# Mutating an antibody Fv against acetone carboxylase subunit gamma

Target, acetone carboxylase subunit gamma: MAMHVTCDHPGCNESVVYKVAAVWRDTRFRELKNYGFSCRDHVGEVFRNAERRWQSWPRVEGEVVEEVGIYDYAPGHRDSQLERLWKLEESYRN

Starting Fv, numbered sequentially along each chain: VH: QVQLVQSGAEVKKPGASVKVSCKAFGYKFTRYTIHWVRQAPGQGLEWVGWILPYSGETNYAQKFQGRVTMTRDTSISTAYMELSRLRSDDTAVYYCARFRVIRGEISIWGQGTMVTVSS VL: DIQMTQSPSSVSASVGDRVTIACRASESILEDLNWYQQRPGKAPQLLIYAASTLKSGVPSRFSGSGSGTDFTLTINSLQPEDFATYYCQQSYGLPLTFGGGTKLEIK

Structure prediction before any mutation:
Amino acid sequence: MAMHVTCDHPGCNESVVYKVAAVWRDTRFRELKNYGFSCRDHVGEVFRNAERRWQSWPRVEGEVVEEVGIYDYAPGHRDSQLERLWKLEESYRN
Amino acid sequence: QVQLVQSGAEVKKPGASVKVSCKAFGYKFTRYTIHWVRQAPGQGLEWVGWILPYSGETNYAQKFQGRVTMTRDTSISTAYMELSRLRSDDTAVYYCARFRVIRGEISIWGQGTMVTVSS
Amino acid sequence: DIQMTQSPSSVSASVGDRVTIACRASESILEDLNWYQQRPGKAPQLLIYAASTLKSGVPSRFSGSGSGTDFTLTINSLQPEDFATYYCQQSYGLPLTFGGGTKLEIK
Repeated sequence: MAMHVTCDHPGCNESVVYKVAAVWRDTRFRELKNYGFSCRDHVGEVFRNAERRWQSWPRVEGEVVEEVGIYDYAPGHRDSQLERLWKLEESYRN
Repeated sequence: QVQLVQSGAEVKKPGASVKVSCKAFGYKFTRYTIHWVRQAPGQGLEWVGWILPYSGETNYAQKFQGRVTMTRDTSISTAYMELSRLRSDDTAVYYCARFRVIRGEISIWGQGTMVTVSS
Repeated sequence: DIQMTQSPSSVSASVGDRVTIACRASESILEDLNWYQQRPGKAPQLLIYAASTLKSGVPSRFSGSGSGTDFTLTINSLQPEDFATYYCQQSYGLPLTFGGGTKLEIK
């Protein structure tokens, strides 16, 4: 039985509306690495947690790791279809 | 072919140190992390830490902080793990392992090095 | 630290059976979960990464599923060479942690 995507805040049952992720790529491959899912209310917390994990993870030779971003999550959409919410990200980087 | 070949078994007394080597073959040593994982007899797997061969950057499990040192020599594609102030509960098989977390590219394990700590 | 709990700790099964092994994380680890097989006297080998993606060369009778906190490894039509101990491991955060293992024994 597959589990439904849920908000990363402990005990939260609200609908997921954001995916927090970062592009990891090298010369051959590009991947949107998932760092978390969030409901509308918890995105700041999820985003900060993601940034900490992103910053602490090692970088290997030949990889580029772009900054963590917030995406408008839509069930059934592929990663390439998700809209990046730059304005929302900036609101948490002050 | 891609493989990791580890140094041979060691028998040590409490209070001593051990240094296990892990030589990489068949791939670009600096493109992957090397993880160290141990397994006490009859027990499960326990992560010790990782080293990034390109930079030498390391991260150790809290349990081993202050007792473990991971190093590498990129000229011979070899990683090392040294564990000091050995205790009897450090008796285990020590594995080195390669993987690239983002891609989940081939996890290759060394054959293991038995370290026995006894008086 | 993220605790990984496997169940059952052991299982006895016959060749041809379907076996399911569970792994539960103490907090959400998204899909950052790997499965390993360890045959007696051998090093572990990667079976599945990213919860459900089979490593190249792994027989299709192995499958993984789950996300968040609850994960399963399924072996369809158990073969004699599948007699081994299986471990889950999270790669979401440091320290990396393993489940306690599930020993699969052939009846």

All structures and binding effects described here were predicted by computation, and none was measured.

1. VH V101F + VL L94F increased predicted affinity, and this mutant became the reference. Both positions, in CDR-H3 and CDR-L3, stayed against target W57, and VL F94 also reached target P58. Aromatic rings plausibly suited this tryptophan and proline surface, though neither mutation could be credited alone. Hydrogen bonds from VH R31 to the target E61 backbone and from VL E31 to target N34 were lost.

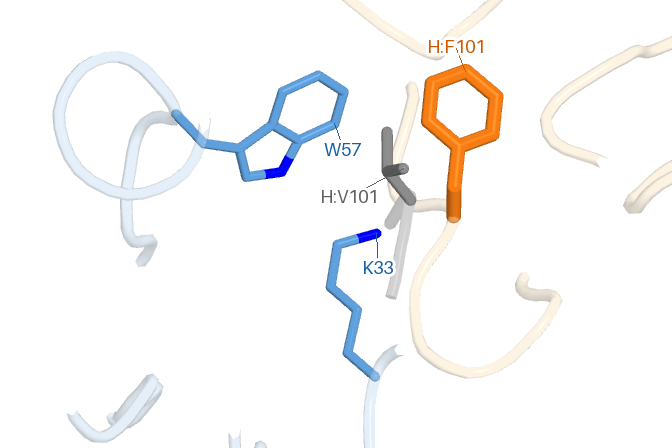
VH V101F near target K33 and W57, with the old side chain gray, the new one orange and target residues blue. In every panel, a dashed line is a polar contact in that particular model; the discussion ignores those that don't recur across predictions.

2. VH R103S was expected to hurt binding and was dropped. The CDR-H3 arginine had formed a salt bridge with target E31, whereas the short, neutral serine made no lasting contact. That charge pair probably contributed in this particular reference.

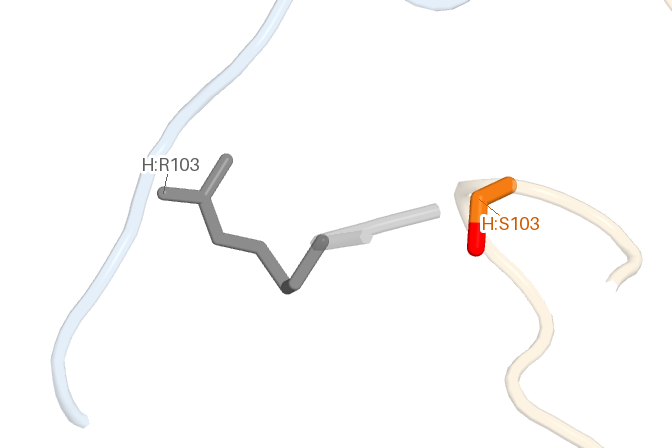
VH R103S, with the old binder laid onto the new pose and no target residue near enough to draw.

3. With VH L52D, predicted affinity decreased, so leucine stayed. In CDR-H2 it had rested against target P58, R59 and V60, while aspartate only grazed R59. Lost packing and the cost of partly burying a charge may have outweighed the polar contacts gained elsewhere, including salt bridges to target E61 and E63.

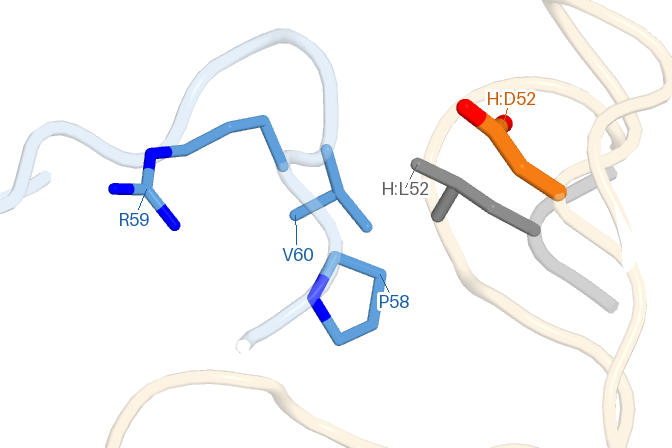
VH L52D beside target P58, R59 and V60.

4. VL E31I was predicted to be severely damaging and was set aside. Glutamate and isoleucine both lay against target M3 from this CDR-L1 position, so the contacts did not explain the large loss.

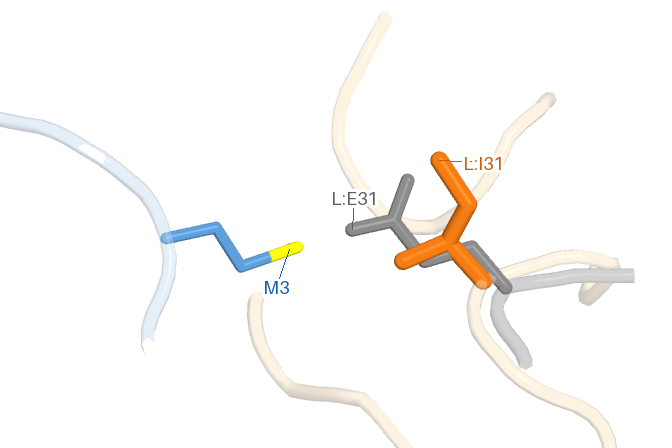
VL E31I next to target M3.

5. VH Y54W + VH I102P lowered predicted affinity, and neither was kept. The tryptophan still met target E61 and the proline still met target W24 and K33, but VH R103 lost its salt bridge to target E31. Proline restricts the backbone and may have shifted its CDR-H3 neighbor, although the tryptophan could also have been responsible.

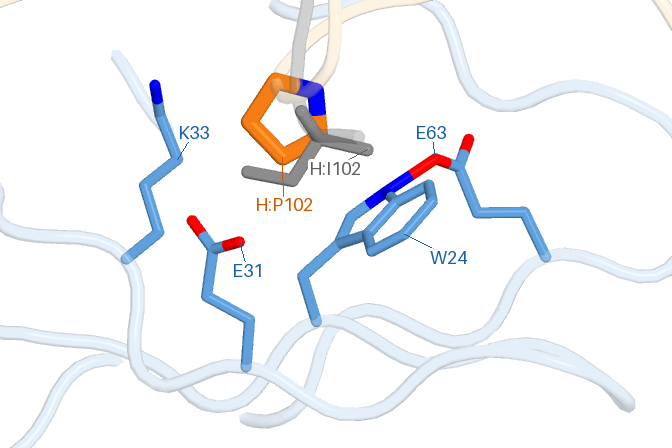
VH I102P among target W24, E31, K33 and E63.

6. VL G93D raised predicted affinity greatly and joined the reference. Glycine had offered no stable contact from this CDR-L3 position. Aspartate formed a salt bridge with target R52 and leaned against target R53, so the gain probably came from placing a negative charge beside these helical arginines.

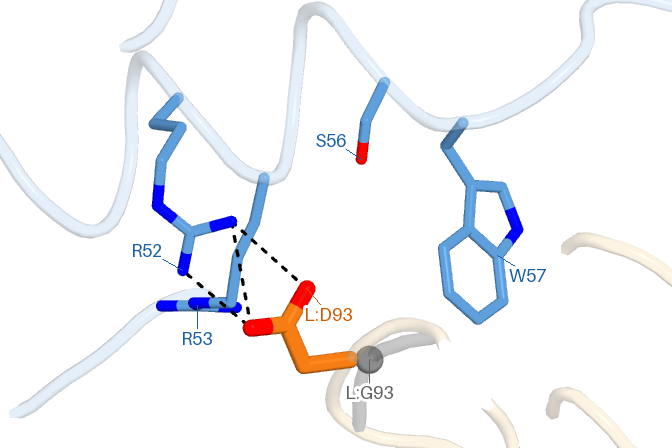
VL G93D with target R52, R53, S56 and W57.

7. VL D93F + VL F94T was expected to hurt binding badly and was discarded. VL F93 still touched target R53 but could not pair with R52, and the smaller VL T94 kept target W57 but no longer reached P58. Either loss could have mattered, and new VH contacts with target W24, D26 and E61 did not compensate.

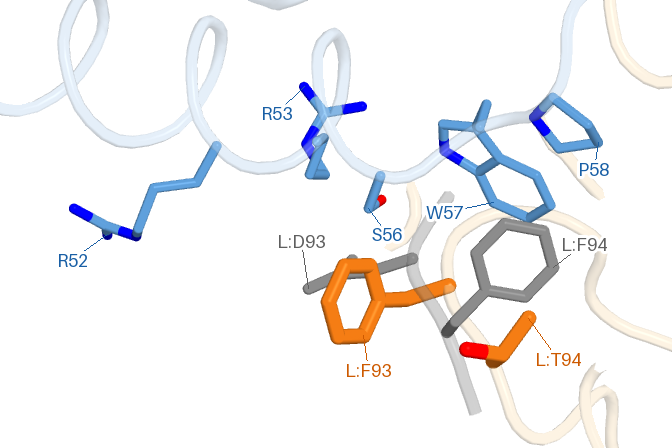
VL D93F + VL F94T near target R52, R53, S56, W57 and P58.

8. VH I106F was predicted to be tolerated, without benefit, and the reference stood. Neither side chain at this CDR-H3 position engaged the target steadily, which may explain the indifference. Elsewhere, VH T30 gained a backbone hydrogen bond with target E61, and VL L96 met target W57.

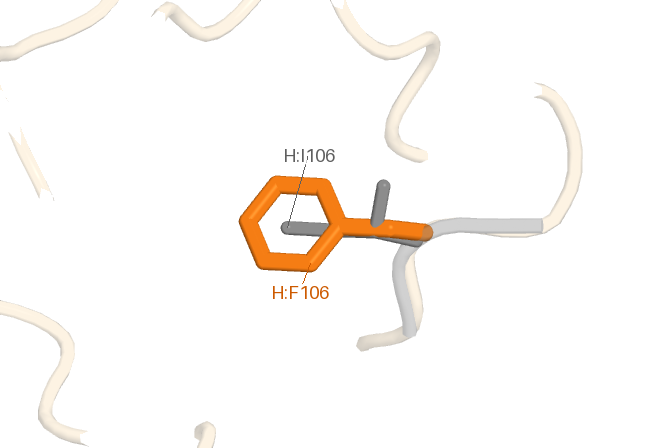
VH I106F, with no target residue close enough to show.

9. VL E31S left predicted affinity about the same and was not adopted. Serine gave up the contact with target M3, while VH gained contacts with target W24, D26 and E61. The glutamate thus looked dispensable here, suggesting that the earlier penalty came from introducing isoleucine, albeit in a different reference.

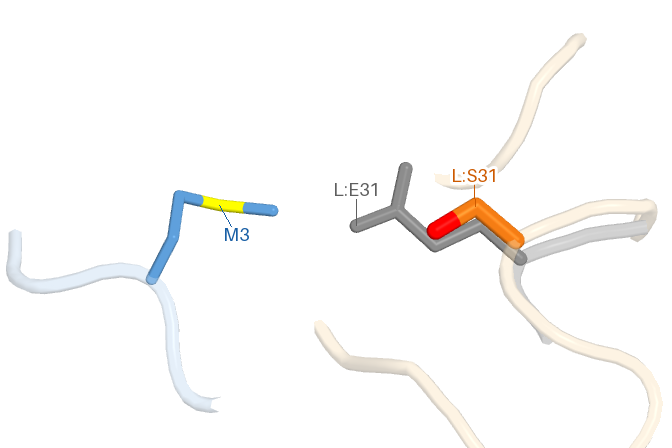
VL E31S beside target M3.

10. VH R103P was predicted to be neutral, and arginine remained. Proline made no persistent contact, but in this reference the arginine had only brushed target E31, so there was probably less to lose than when serine replaced it. New salt bridges from VH R100 to target D26 and from VL D32 to target K33 may also have compensated.

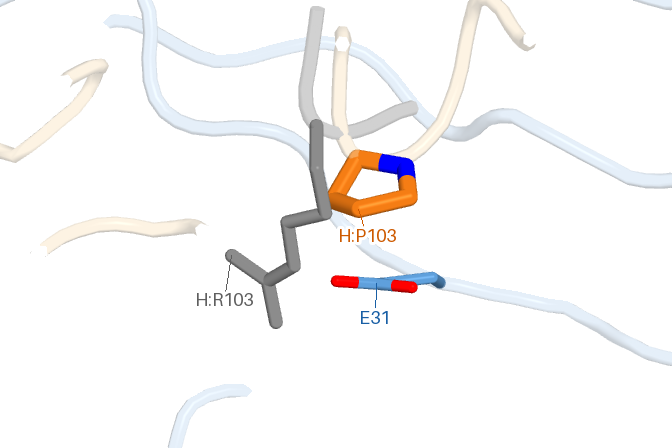
VH R103P near target E31.

11. VH T30R made little difference to predicted affinity and was not retained. The CDR-H1 threonine had nestled against target E61 and hydrogen-bonded to it, whereas arginine hardly reached it. Placing an opposite charge nearby was not enough to create a salt bridge.

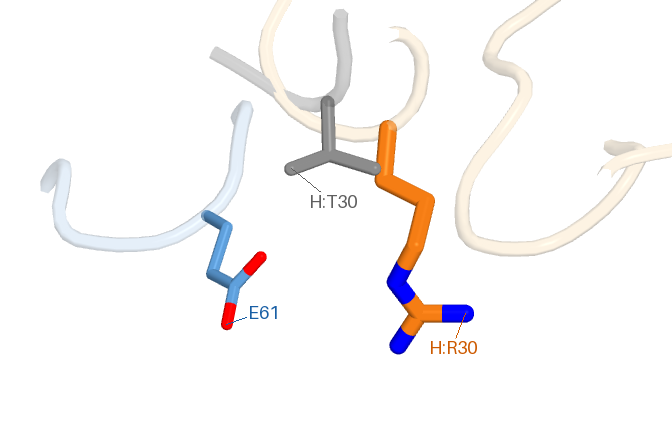
VH T30R next to target E61.

12. Predicted affinity fell with VL S28T + VL L30Q, leaving the reference unchanged. Threonine made firmer contact with target D8, and glutamine exchanged leucine's packing against target N34, Y35 and G36 for hydrogen bonds to D8 and N34. VL Y92 also lost its hydrogen bond to target N49. Nonpolar cover may suit this strand better than hydrogen bonds that compete with water, though the mutations were not separated.

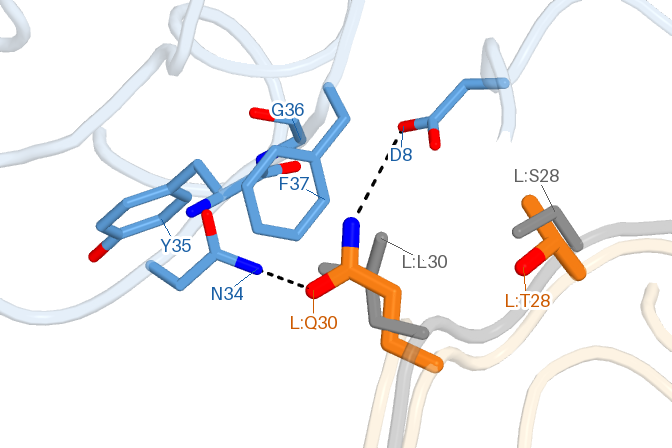
VL S28T + VL L30Q with target D8, N34, Y35, G36 and F37.

13. VL S28G + VL S91R was expected neither to help nor to hurt, and was left behind. Glycine gave up a marginal contact with target D8, while arginine settled against target W57, which serine had only skimmed. Elsewhere, gains at target S56 and E63 may have been offset by VH I102 leaving target K33.

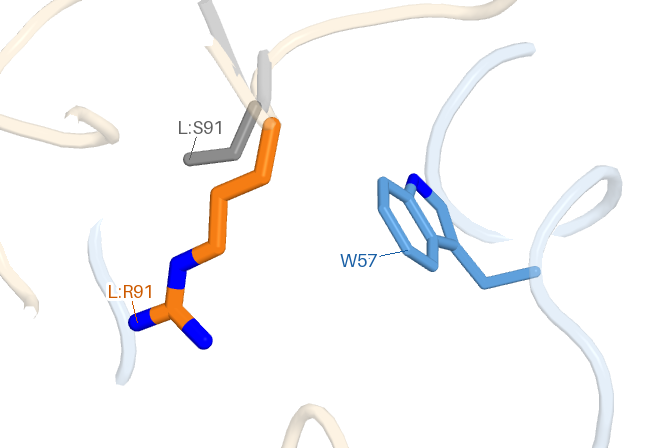
VL S91R beside target W57.

14. The reversion VH F101V was predicted to be tolerated, with no gain, so phenylalanine stayed. The ring had touched target W24, K33, W57, E63 and V65, while valine met only W57 and V60. Its broader reach apparently added little, suggesting that VL L94F supplied much of the first mutant's benefit, although the reference had since changed.

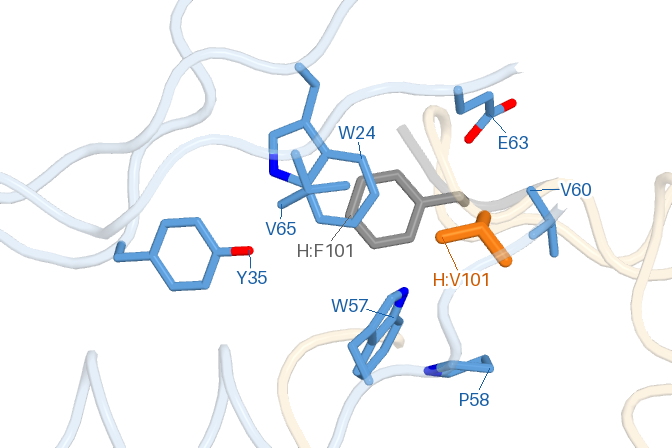
VH F101V among target W24, Y35, W57, P58, V60, E63 and V65.

15. VH L52N + VH S55N was predicted to be advantageous and became the reference. Where leucine had lain against target R59 and V60, VH N52 met P58 and hydrogen-bonded to the R59 backbone. Unlike the aspartate tried earlier, asparagine is neutral and can donate a hydrogen bond, which may suit this loop. VH T30 also gained a backbone hydrogen bond with target E61, and VH Y54 reached target V60. VH position 55 had no stable contact before or after, but an indirect contribution remained possible.

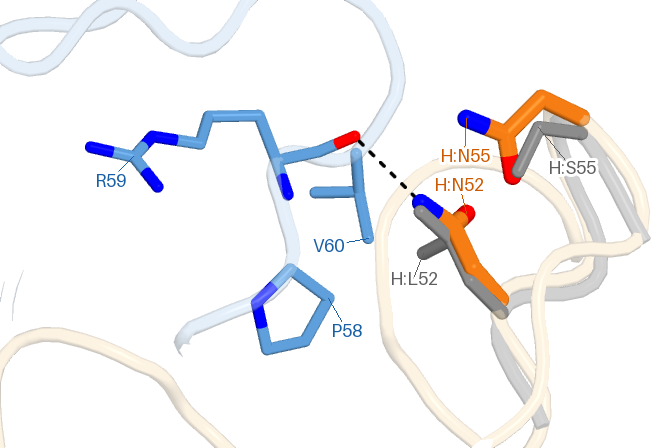
VH L52N + VH S55N alongside target P58, R59 and V60.

16. With VH N59D + VL S91G, predicted affinity was essentially unchanged, and neither was carried forward. VH position 59 in CDR-H2 still had no lasting target contact, and VL position 91 still only grazed target W57. Both side chains seemed peripheral to binding.

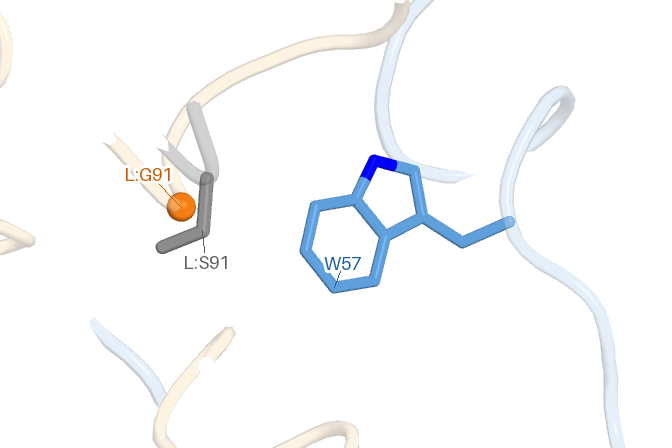
VL S91G near target W57.

17. VL D93Y decreased predicted affinity and was rejected. Tyrosine preserved the contact with target R53 but lost the salt bridge to R52, and VL L30 slipped off target N34. This single mutation supported the inference that negative charge served the site better than aromatic bulk.

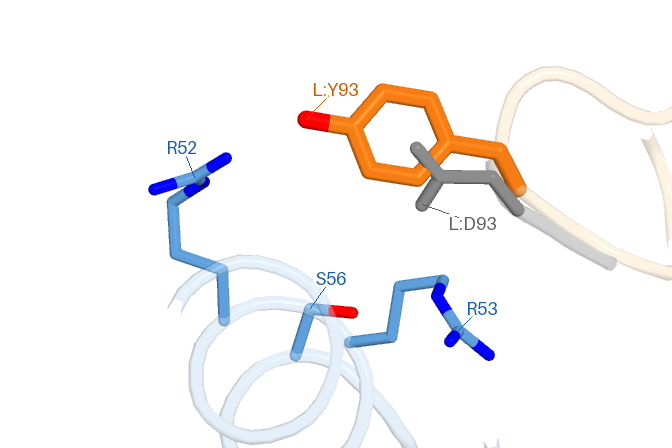
VL D93Y with target R52, R53 and S56.

18. VL Y92W + VL D93Y was predicted to be highly damaging, and the reference held. The bridge to target R52 vanished again. Tryptophan, lacking tyrosine's hydroxyl, rested against target Y35 and R53 without the former hydrogen bonds to N49 and R53, while VL L30 lost target Y35. The steeper fall than with VL D93Y alone suggested that VL Y92W carried its own cost.

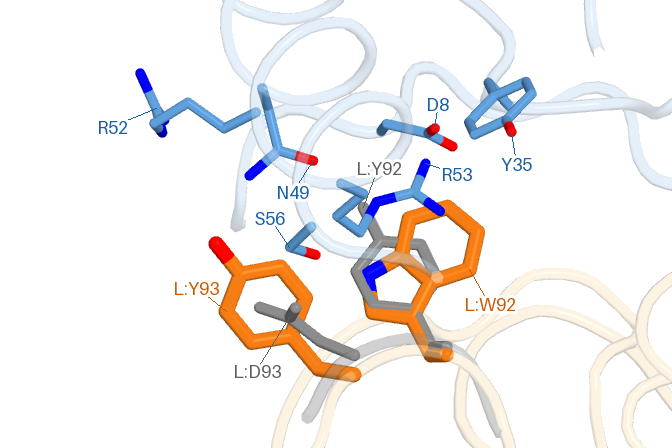
VL Y92W + VL D93Y among target D8, Y35, N49, R52, R53 and S56.

The best design was mutant 15, which carried VH L52N + VH S55N + VH V101F + VL G93D + VL L94F. It had a confidently modelled interface and was predicted to bind far better than the start.

Final Fv: VH: QVQLVQSGAEVKKPGASVKVSCKAFGYKFTRYTIHWVRQAPGQGLEWVGWINPYNGETNYAQKFQGRVTMTRDTSISTAYMELSRLRSDDTAVYYCARFRFIRGEISIWGQGTMVTVSS VL: DIQMTQSPSSVSASVGDRVTIACRASESILEDLNWYQQRPGKAPQLLIYAASTLKSGVPSRFSGSGSGTDFTLTINSLQPEDFATYYCQQSYDFPLTFGGGTKLEIK

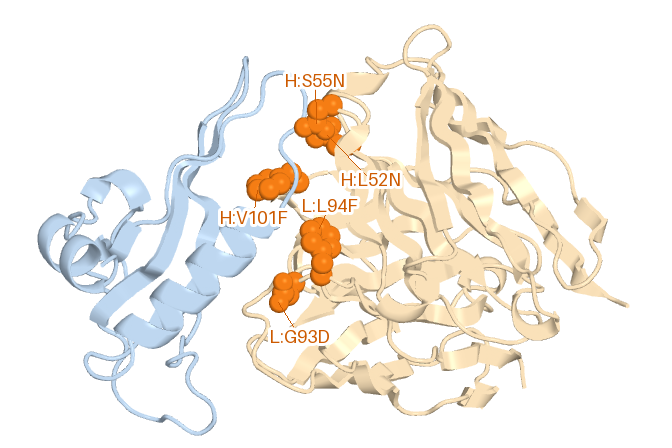
The whole final complex, with the target pale blue, the binder pale orange and side chains that differ from the start as orange spheres.

The predictions most clearly favored a CDR-L3 matched to the target's helix and the loop after it: an acidic side chain at VL 93 for target R52, a hydrogen-bonding tyrosine at VL 92 for target N49 and R53, and probably an aromatic ring at VL 94 for target W57 and P58. Paired mutations also pointed toward a neutral amide at VH 52 for the target R59 backbone and a nonpolar side chain at VL 30 over target N34 to G36. Either valine or phenylalanine served at VH 101 against target W57, and arginine at VH 103 seemed useful when it paired with target E31.

The predictions disfavored aromatics at VL 93, isoleucine at VL 31, aspartate at VH 52, serine at VH 103 and the combination VH Y54W + VH I102P. Overall, they rewarded side chains that matched the local charge and hydrogen-bonding groups more reliably than those that simply touched more of the target.